Interviewer: The target is pyrimidine/purine nucleoside phosphorylase from Aliivibrio fischeri: MLTVNSYFEDKVKSIGFEQNSNAISVGVMLPGNYTFGTAAAEKMSVITGALTIKRSTDADWVTFSSGEDFSVEGNSSFEVKVEIETAYLCEYL

The starting design is a 91-residue minibinder: GYKEEIIRVLKKRIDRMDPRTRKNAEELIKELESSYKYEIELERDEKIFKVFKIFVAGKEFLVIINYPEDGEEGEVDSVQVMNFNAGQQSP

Folding the sequences together gives this model.
């Protein structure tokens, strides 16, 4: 079953699904500044564009571009700066 | 204080929220208005956004308020409300 998610008044939207019992979402972030909370740990992959993020454990902002990925701890949060429309894949671990 | 500010912002923006965010906002407003005991922490206070962590009725909420860079004082760009006790995943 596909689930449509929206965040920040439609500035971020995703489609969630399961693959071999793994929870996954694919989405797009419009330019903006966002904060997301995590329940499970997450692996995020940038498909096109770039995400500049700061996790609770990061000293400074780090930018990930197309083809790169990063991880976020469960029960945490991370901040995201988006300068251009960016597509991502999120795996909930 | 923070309680009154948060409720005012949520009520003003609630018709713009997606269904899940609206449900979280409605629940948070209900709990804050009906509970004697709550804790509100301003975790982040930046020029363009604030993050509040709220503990009320045994539940934990996160409220993120975005402000426009060139807006008037108190003008809000967008709001997100998360309820961690419901196991909400994002993005």
């Amino acid at each position: 079953m596909l689930t449509v998610n929206s965040y920040f008044e439609d500035k971020v939207k995703s489609i969630g699904f399961e693959q071999n019992s793994n929870a996954i979402s694919v989405g797009v972030m419009l330019p903006g500044n966002y904060t997301f909370g995590t329940a499970a740990a997450e692996k995020m992959s940038v498909i096109t564009g770039a995400l500049t993020i700061k996790r609770s454990t990061d000293a400074d902002w780090v930018t990930f571009s197309s083809g790169e990925d990063f991880s976020v701890e469960g029960n945490s949060s991370f901040e995201v700066k988006v300068e251009i429309e960016t597509a991502y894949l999120c795996e909930y671990l | 204080g923070y309680k009154e500010e948060i409720i005012r912002v949520l009520k003003k923006r609630i018709d713009r929220m997606d269904p899940r965010t609206r449900k979280n906002a409605e629940e948070l407003i209900k709990e804050l208005e009906s509970s004697y005991k709550y804790e509100i922490e301003l975790e982040r206070d930046e020029k363009i956004f604030k993050v509040f962590k709220i503990f009320v009725a045994g539940k934990e909420f996160l409220v993120i308020i975005n402000y426009p860079e060139d807006g008037e004082e108190g003008e809000v760009d967008s709001v997100q409300v998360m309820n961690f006790n419901a196991g909400q995943q994002s993005p």

How does it sit?

Designer: Its fourth strand lies along the target's Tyr7, Phe8, Glu9 and Lys11, and its helices approach the same stretch. Its tail ends with Pro91 tucked among hydrophobic target side chains. Every structure and binding outcome here is a computed prediction, with nothing measured.

Interviewer: Each step alters the template, meaning the best design so far. What comes of phenylalanine in place of Met17, valine in place of Met82 and aspartate in place of Gln88?

Designer: Predicted affinity increases, and this becomes the template. Phe17 gains contact with the target's Glu9, Val82 gives up methionine's contact with target Phe36, and position 88 stays peripheral. The new packing may outweigh the loss, but no substitution is isolated.

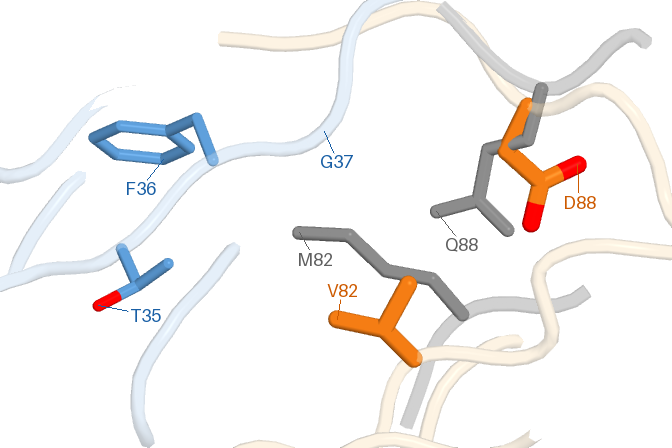
Valine in place of Met82 and aspartate in place of Gln88 near target Thr35, Phe36 and Gly37, with old side chains gray, new ones orange and target residues blue. The close-ups each come from a single predicted structure, whose polar contacts are dashed; the text follows the consensus of the predictions, so the two can differ.

Interviewer: And serine in place of Arg16, with glutamate in place of Gln89?

Designer: The pair is predicted to weaken binding sharply. In the template, Arg16 rests against the target's Glu9, while Gln89 meets target Tyr7 and Tyr92. The variant has no reliable placement, but losing positive charge near that acidic Glu9 may hurt.

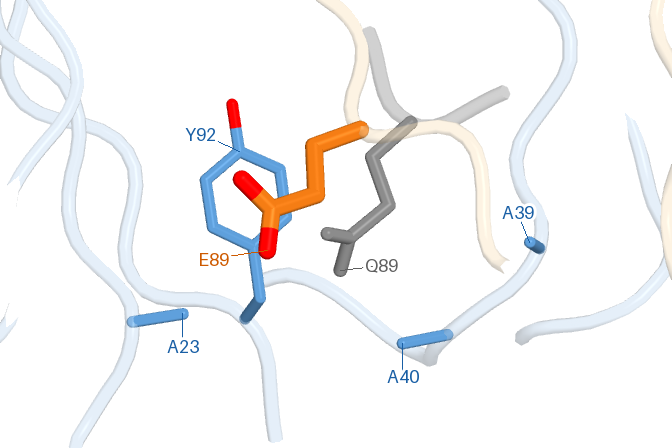
Glutamate in place of Gln89, near target Ala23, Ala39 and Tyr92.

Interviewer: What about glutamate in place of Asn66 and serine in place of Gly87?

Designer: The modelled interface deteriorates greatly, leaving the binder's position uncertain. Asn66 hydrogen-bonds to the backbone of target Asn33, and glutamate lacks its amide donor. Gly87 only grazes the target, though its flexibility could help the tail settle.

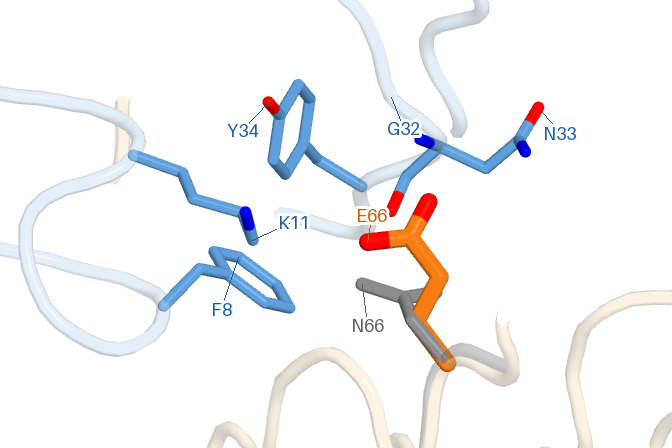
Glutamate in place of Asn66, overlaid on the template's pose near target Asn33 and Tyr34.

Interviewer: Asparagine in place of Arg13, leucine in place of Glu31 and histidine in place of Gln80?

Designer: This step is predicted to be very damaging, and no dependable arrangement emerges. It removes Arg13's salt bridge to target Glu9 and puts a ring where glutamine fits against target Tyr7 and Phe8. Either could matter; Glu31 has no lasting target contact.

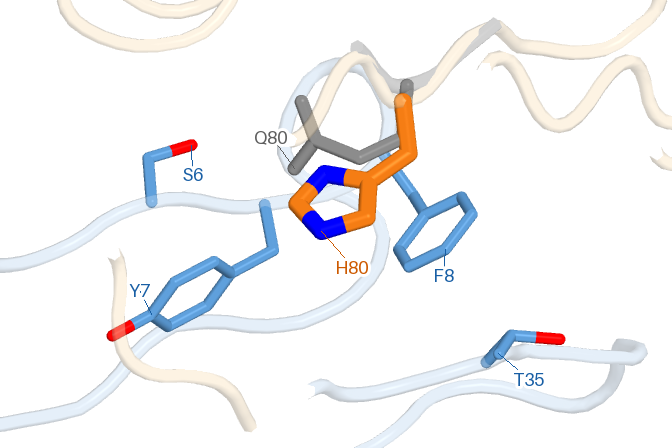
Histidine in place of Gln80, overlaid on the template's pose near target Tyr7 and Phe8.

Interviewer: How do glutamate in place of Pro19 and glutamine in place of Arg20 fare?

Designer: Predicted affinity decreases. Arg20 hydrogen-bonds to target Asn5, whereas the shorter glutamine just brushes target Tyr7. Position 19 stays off the interface, yet the binder's Phe17, Ser78 and Val79 also lose contacts, suggesting a wider shift.

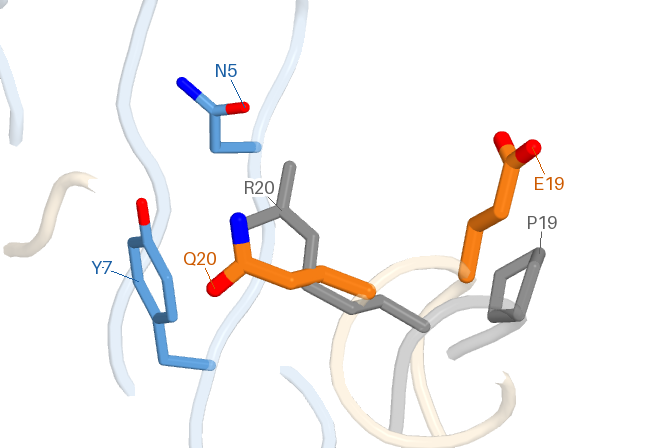
Glutamine in place of Arg20 and glutamate in place of Pro19, with target Asn5 and Tyr7.

Interviewer: Take arginine in place of Ser78, lysine in place of Val79 and threonine in place of Phe84.

Designer: They are predicted to weaken binding severely, with no trustworthy fit. Ser78 nestles against target Phe8, Glu9 and Lys11, where arginine might be crowded or repelled by the lysine. Val79's backbone bond to target Glu9 and Phe84's contact with target Gly37 could also suffer.

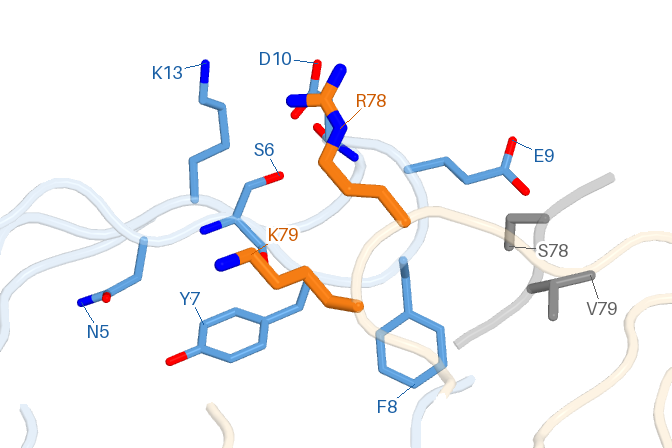
Arginine in place of Ser78 and lysine in place of Val79, overlaid on the template's pose near target Phe8 and Glu9.

Interviewer: What of serine in place of Asn66, arginine in place of Gln80 and asparagine in place of Asp88?

Designer: Predicted affinity decreases steeply, and the new contacts are uncertain. Serine may be too short to reach target Asn33, and arginine too large for glutamine's place beside target Tyr7 and Phe8. Asp88 has little contact to lose.

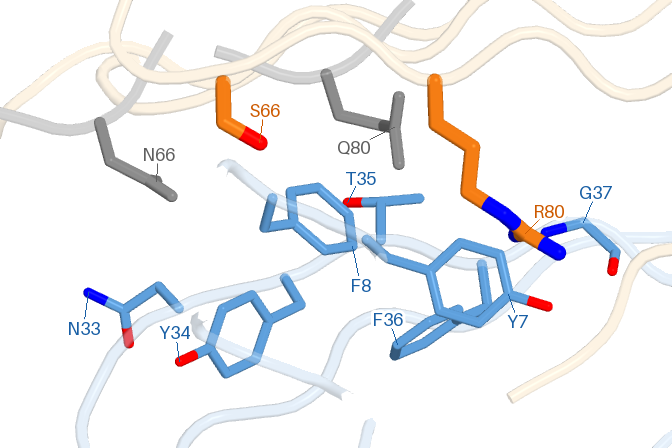
Arginine in place of Gln80 and serine in place of Asn66, near target Tyr7, Phe8 and Asn33.

Interviewer: Tyrosine in place of both Asp18 and Asn66, with methionine in place of Arg44?

Designer: That is predicted to be highly damaging, with no convincing complex. Methionine cannot keep Arg44's salt bridge to target Glu79. The tyrosines may also crowd target Ser6 and Asn33, which the smaller Asp18 and Asn66 respectively contact.

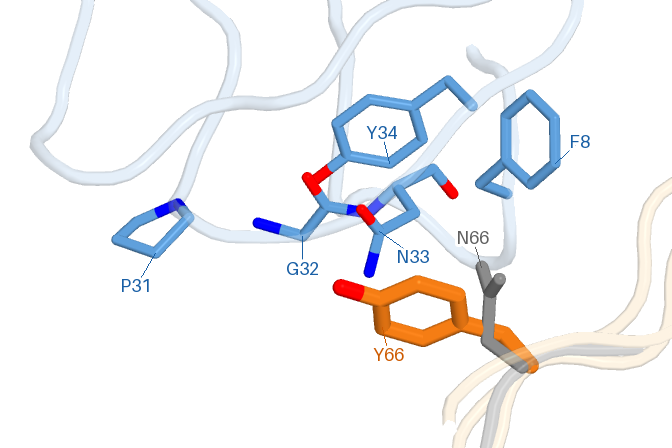
Tyrosine in place of Asn66, overlaid on the template's pose near target Gly32, Asn33 and Tyr34.

Interviewer: And leucine in place of Glu31, asparagine in place of Ile64 and glutamate in place of Gln80?

Designer: The modelled interface improves greatly, and all three enter the template. Asn64 keeps isoleucine's contacts with target Phe8 and Thr35 while hydrogen-bonding to that threonine's backbone and side chain. Glu80 loses contact with target Tyr7 but gains a hydrogen bond to the backbone of target Phe8, a role suited to a carboxylate acceptor. The binder's Arg20 also moves from target Asn5 to Ser6 and Tyr7. Leu31 makes no steady target contact, and this step cannot divide the credit.

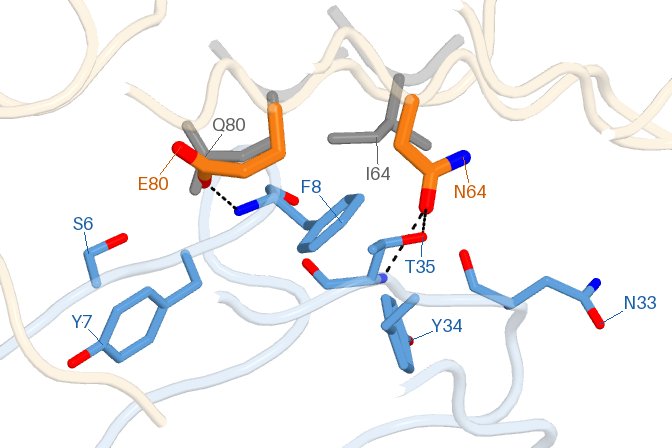
Asparagine in place of Ile64 and glutamate in place of Gln80, near target Tyr7, Phe8 and Thr35.

Interviewer: What happens with lysine in place of both Arg20 and Arg44, and glutamate in place of Asp77?

Designer: Predicted affinity decreases drastically, and the binder cannot be placed reliably. In the template, Arg20 bonds to the backbone of target Ser6, while Arg44 and Asp77 form salt bridges with target Glu79 and Lys11. Every charge is preserved, so reach and hydrogen-bond geometry probably matter.

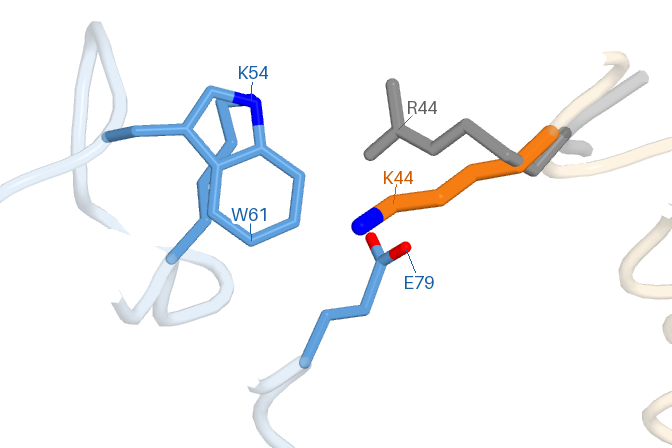
Lysine in place of Arg44, overlaid on the template's pose near target Lys54, Trp61 and Glu79.

Interviewer: Glutamine in place of both Phe49 and Glu80?

Designer: The modelled interface deteriorates. Phe49 leans on target Asn33 and Lys81, whereas Gln49 here only skims the surface. Gln80 still touches target Phe8 but loses the bond to its backbone. Either loss could be responsible.

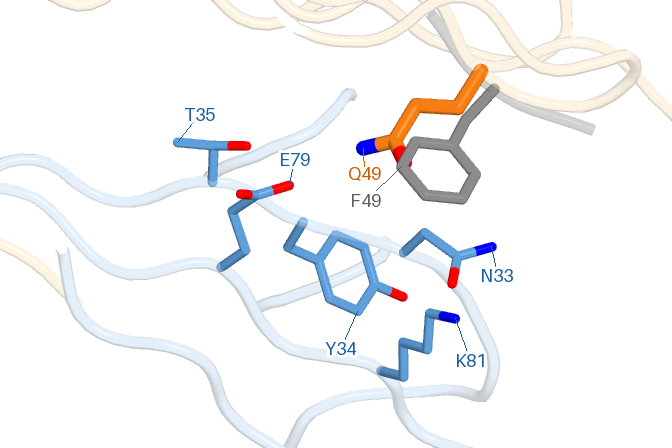
Glutamine in place of Phe49, near target Asn33, Thr35 and Lys81.

Interviewer: How about glutamine in place of Phe49, threonine in place of Asn64 and leucine in place of Ser78?

Designer: Together they are predicted to weaken binding greatly, leaving no credible docking. Besides the loss of Phe49's ring, threonine may miss Asn64's bonds to target Thr35. Leucine, like arginine earlier, may overfill serine's space beside target Glu9 and Lys11.

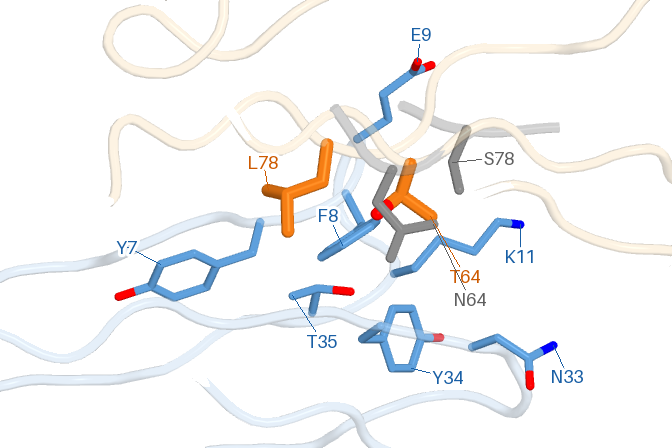
Threonine in place of Asn64 and leucine in place of Ser78, overlaid on the template's pose near target Glu9, Lys11 and Thr35.

Interviewer: Proline in place of Phe17, glutamine in place of Val51 and alanine in place of Val79?

Designer: The step is predicted to be severely damaging, and the binding geometry is unresolved. Phe17 and the backbone of Val79 contact target Glu9, while Val51 hardly reaches the target. Alanine could keep a backbone bond, so the cause may be lost packing or a disturbed binder fold.

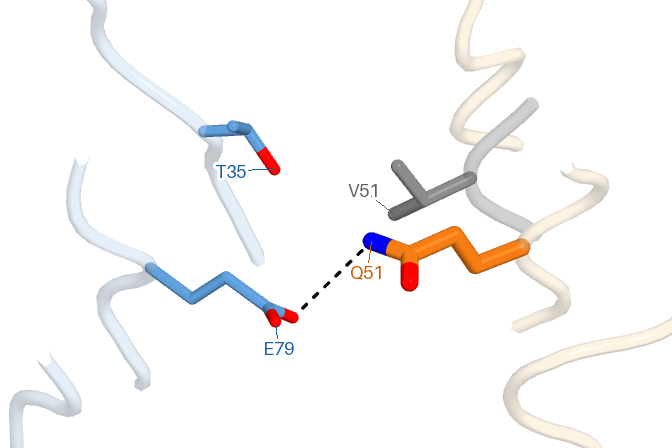
Glutamine in place of Val51, near target Thr35 and Glu79.

Interviewer: What follows from glutamate in place of Leu31 and glutamine in place of Glu80?

Designer: Predicted affinity decreases sharply, even with Asn64 retained. Again, Gln80 loses the bond to target Phe8's backbone, and Arg20 loses its bond to target Ser6. That pattern points toward Glu80. Leu31 might help within the binder, but neither residue there steadily touches the target, so contacts cannot say.

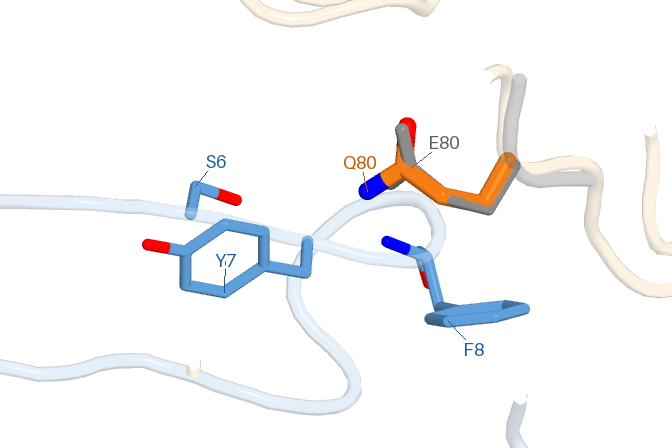
Glutamine in place of Glu80, near target Ser6, Tyr7 and Phe8.

Interviewer: And alanine in place of Phe49 with serine in place of Asn64?

Designer: The modelled interface deteriorates severely, with no settled orientation. Both side chains shrink, probably leaving gaps where Phe49 covers target Asn33 and Lys81 and where Asn64 meets target Phe8 and Thr35.

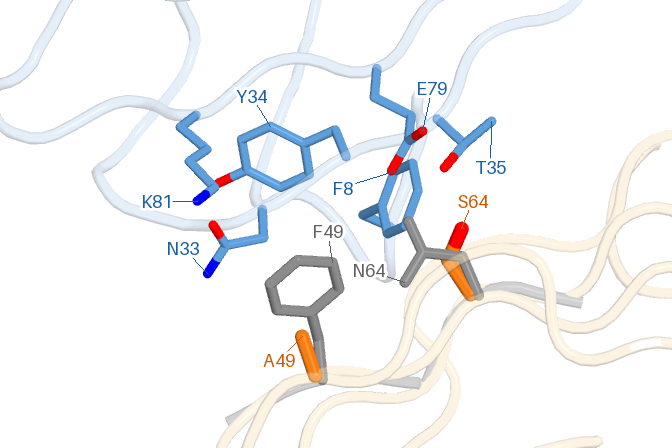
Serine in place of Asn64 and alanine in place of Phe49, overlaid on the template's pose near target Phe8, Asn33 and Thr35.

Interviewer: Consider tyrosine in place of Arg16, glutamate in place of Asp18 and glutamine in place of Glu46.

Designer: These substitutions are predicted to weaken binding. Tyr16 keeps little of arginine's contact with target Glu9, and neutral Gln46 loses the salt bridge to target Lys81. Glu18 still touches target Ser6, so lost charge pairing seems the likelier cause.

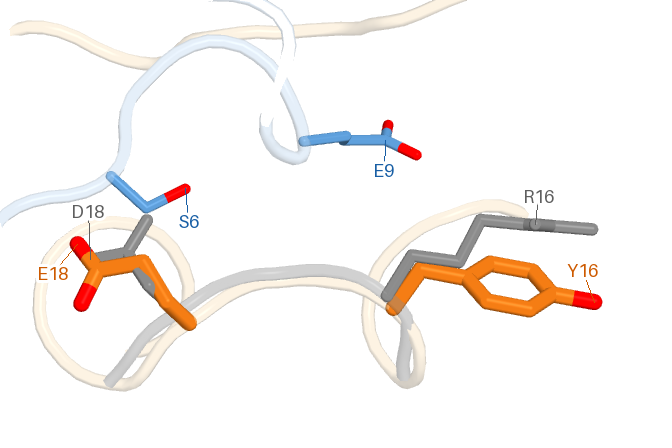
Glutamate in place of Asp18 and tyrosine in place of Arg16, near target Ser6 and Glu9.

Interviewer: Threonine in place of Asp18, isoleucine in place of Asp88 and glutamate in place of Pro91?

Designer: That combination is predicted to be very damaging, and its placement is unreliable. Pro91 sits among target Met29, Phe36, Met44, Phe78 and Tyr88, where burying a charged side chain is probably costly. Asp18 contacts target Ser6 and Asp88 lies at the rim, so their replacements may contribute.

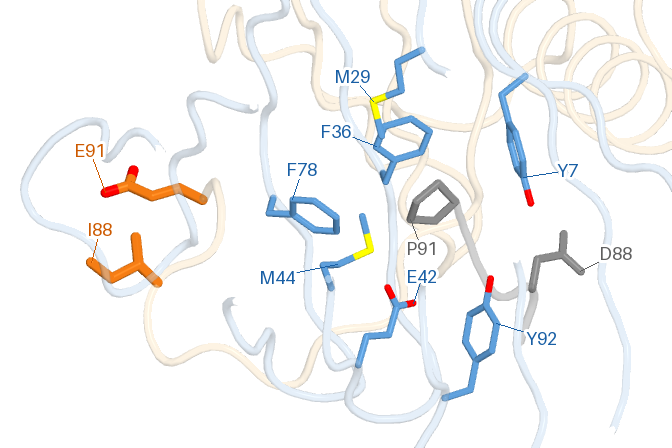
Glutamate in place of Pro91 and isoleucine in place of Asp88, overlaid on the template's pose near target Met29, Phe36, Met44 and Phe78.

Interviewer: What about glutamine in place of Phe49 with isoleucine in place of Asn64?

Designer: The pair is predicted to strengthen binding and is carried forward. Gln49 trades phenylalanine's packing for a hydrogen bond to the backbone of target Asn33. Ile64 stays against target Phe8 and Thr35, although asparagine's hydrogen bonds go, as does Glu46's salt bridge to target Lys81. The earlier Gln49 variants lack Ile64 and carry Gln80 or Thr64, so glutamine's value seems to depend on its neighbours.

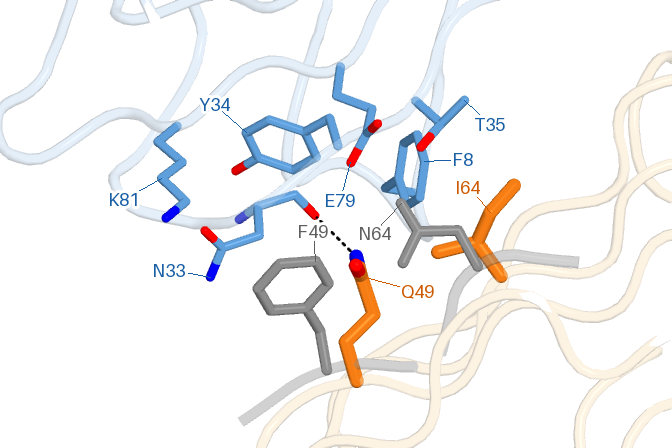
Isoleucine in place of Asn64 and glutamine in place of Phe49, near target Phe8, Asn33 and Thr35.

Interviewer: Which design is best overall?

Designer: That one, with predicted affinity far above the starting design's: GYKEEIIRVLKKRIDRFDPRTRKNAEELIKLLESSYKYEIELERDEKIQKVFKIFVAGKEFLVIINYPEDGEEGEVDSVEVVNFNAGDQSP

It differs from the start by Phe17, Leu31, Gln49, Glu80, Val82 and Asp88.

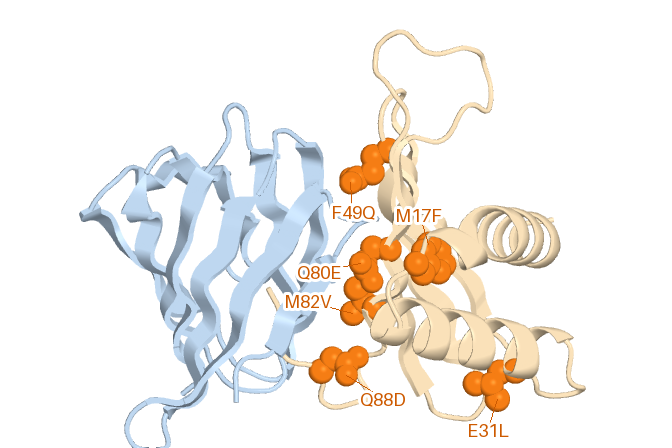
The whole final complex, with the target pale blue, the binder pale orange and side chains that differ from the start as orange spheres.

Interviewer: So what does this target want from a binder?

Designer: The predictions favor hydrogen bonds to its exposed backbone: from glutamate at binder position 80 to target Phe8, from arginine at 20 to target Ser6, and from amides at 49 and 66 to target Asn33. Isoleucine at 64 suits target Phe8 and Thr35 in that setting, and proline at 91 fills the hydrophobic pocket.

Around these, they favor the binder's Arg13, Arg16 and Phe17 by target Glu9, Arg44 opposite target Glu79, Asp77 opposite target Lys11, and a small serine at 78. Because the substitutions come in groups, each preference is an inference. With that caution, the predictions argue against bulk at 78, histidine or arginine at 80, shrinking 49 and 64 together, a charged side chain at 91, and assuming that residues of the same charge are interchangeable.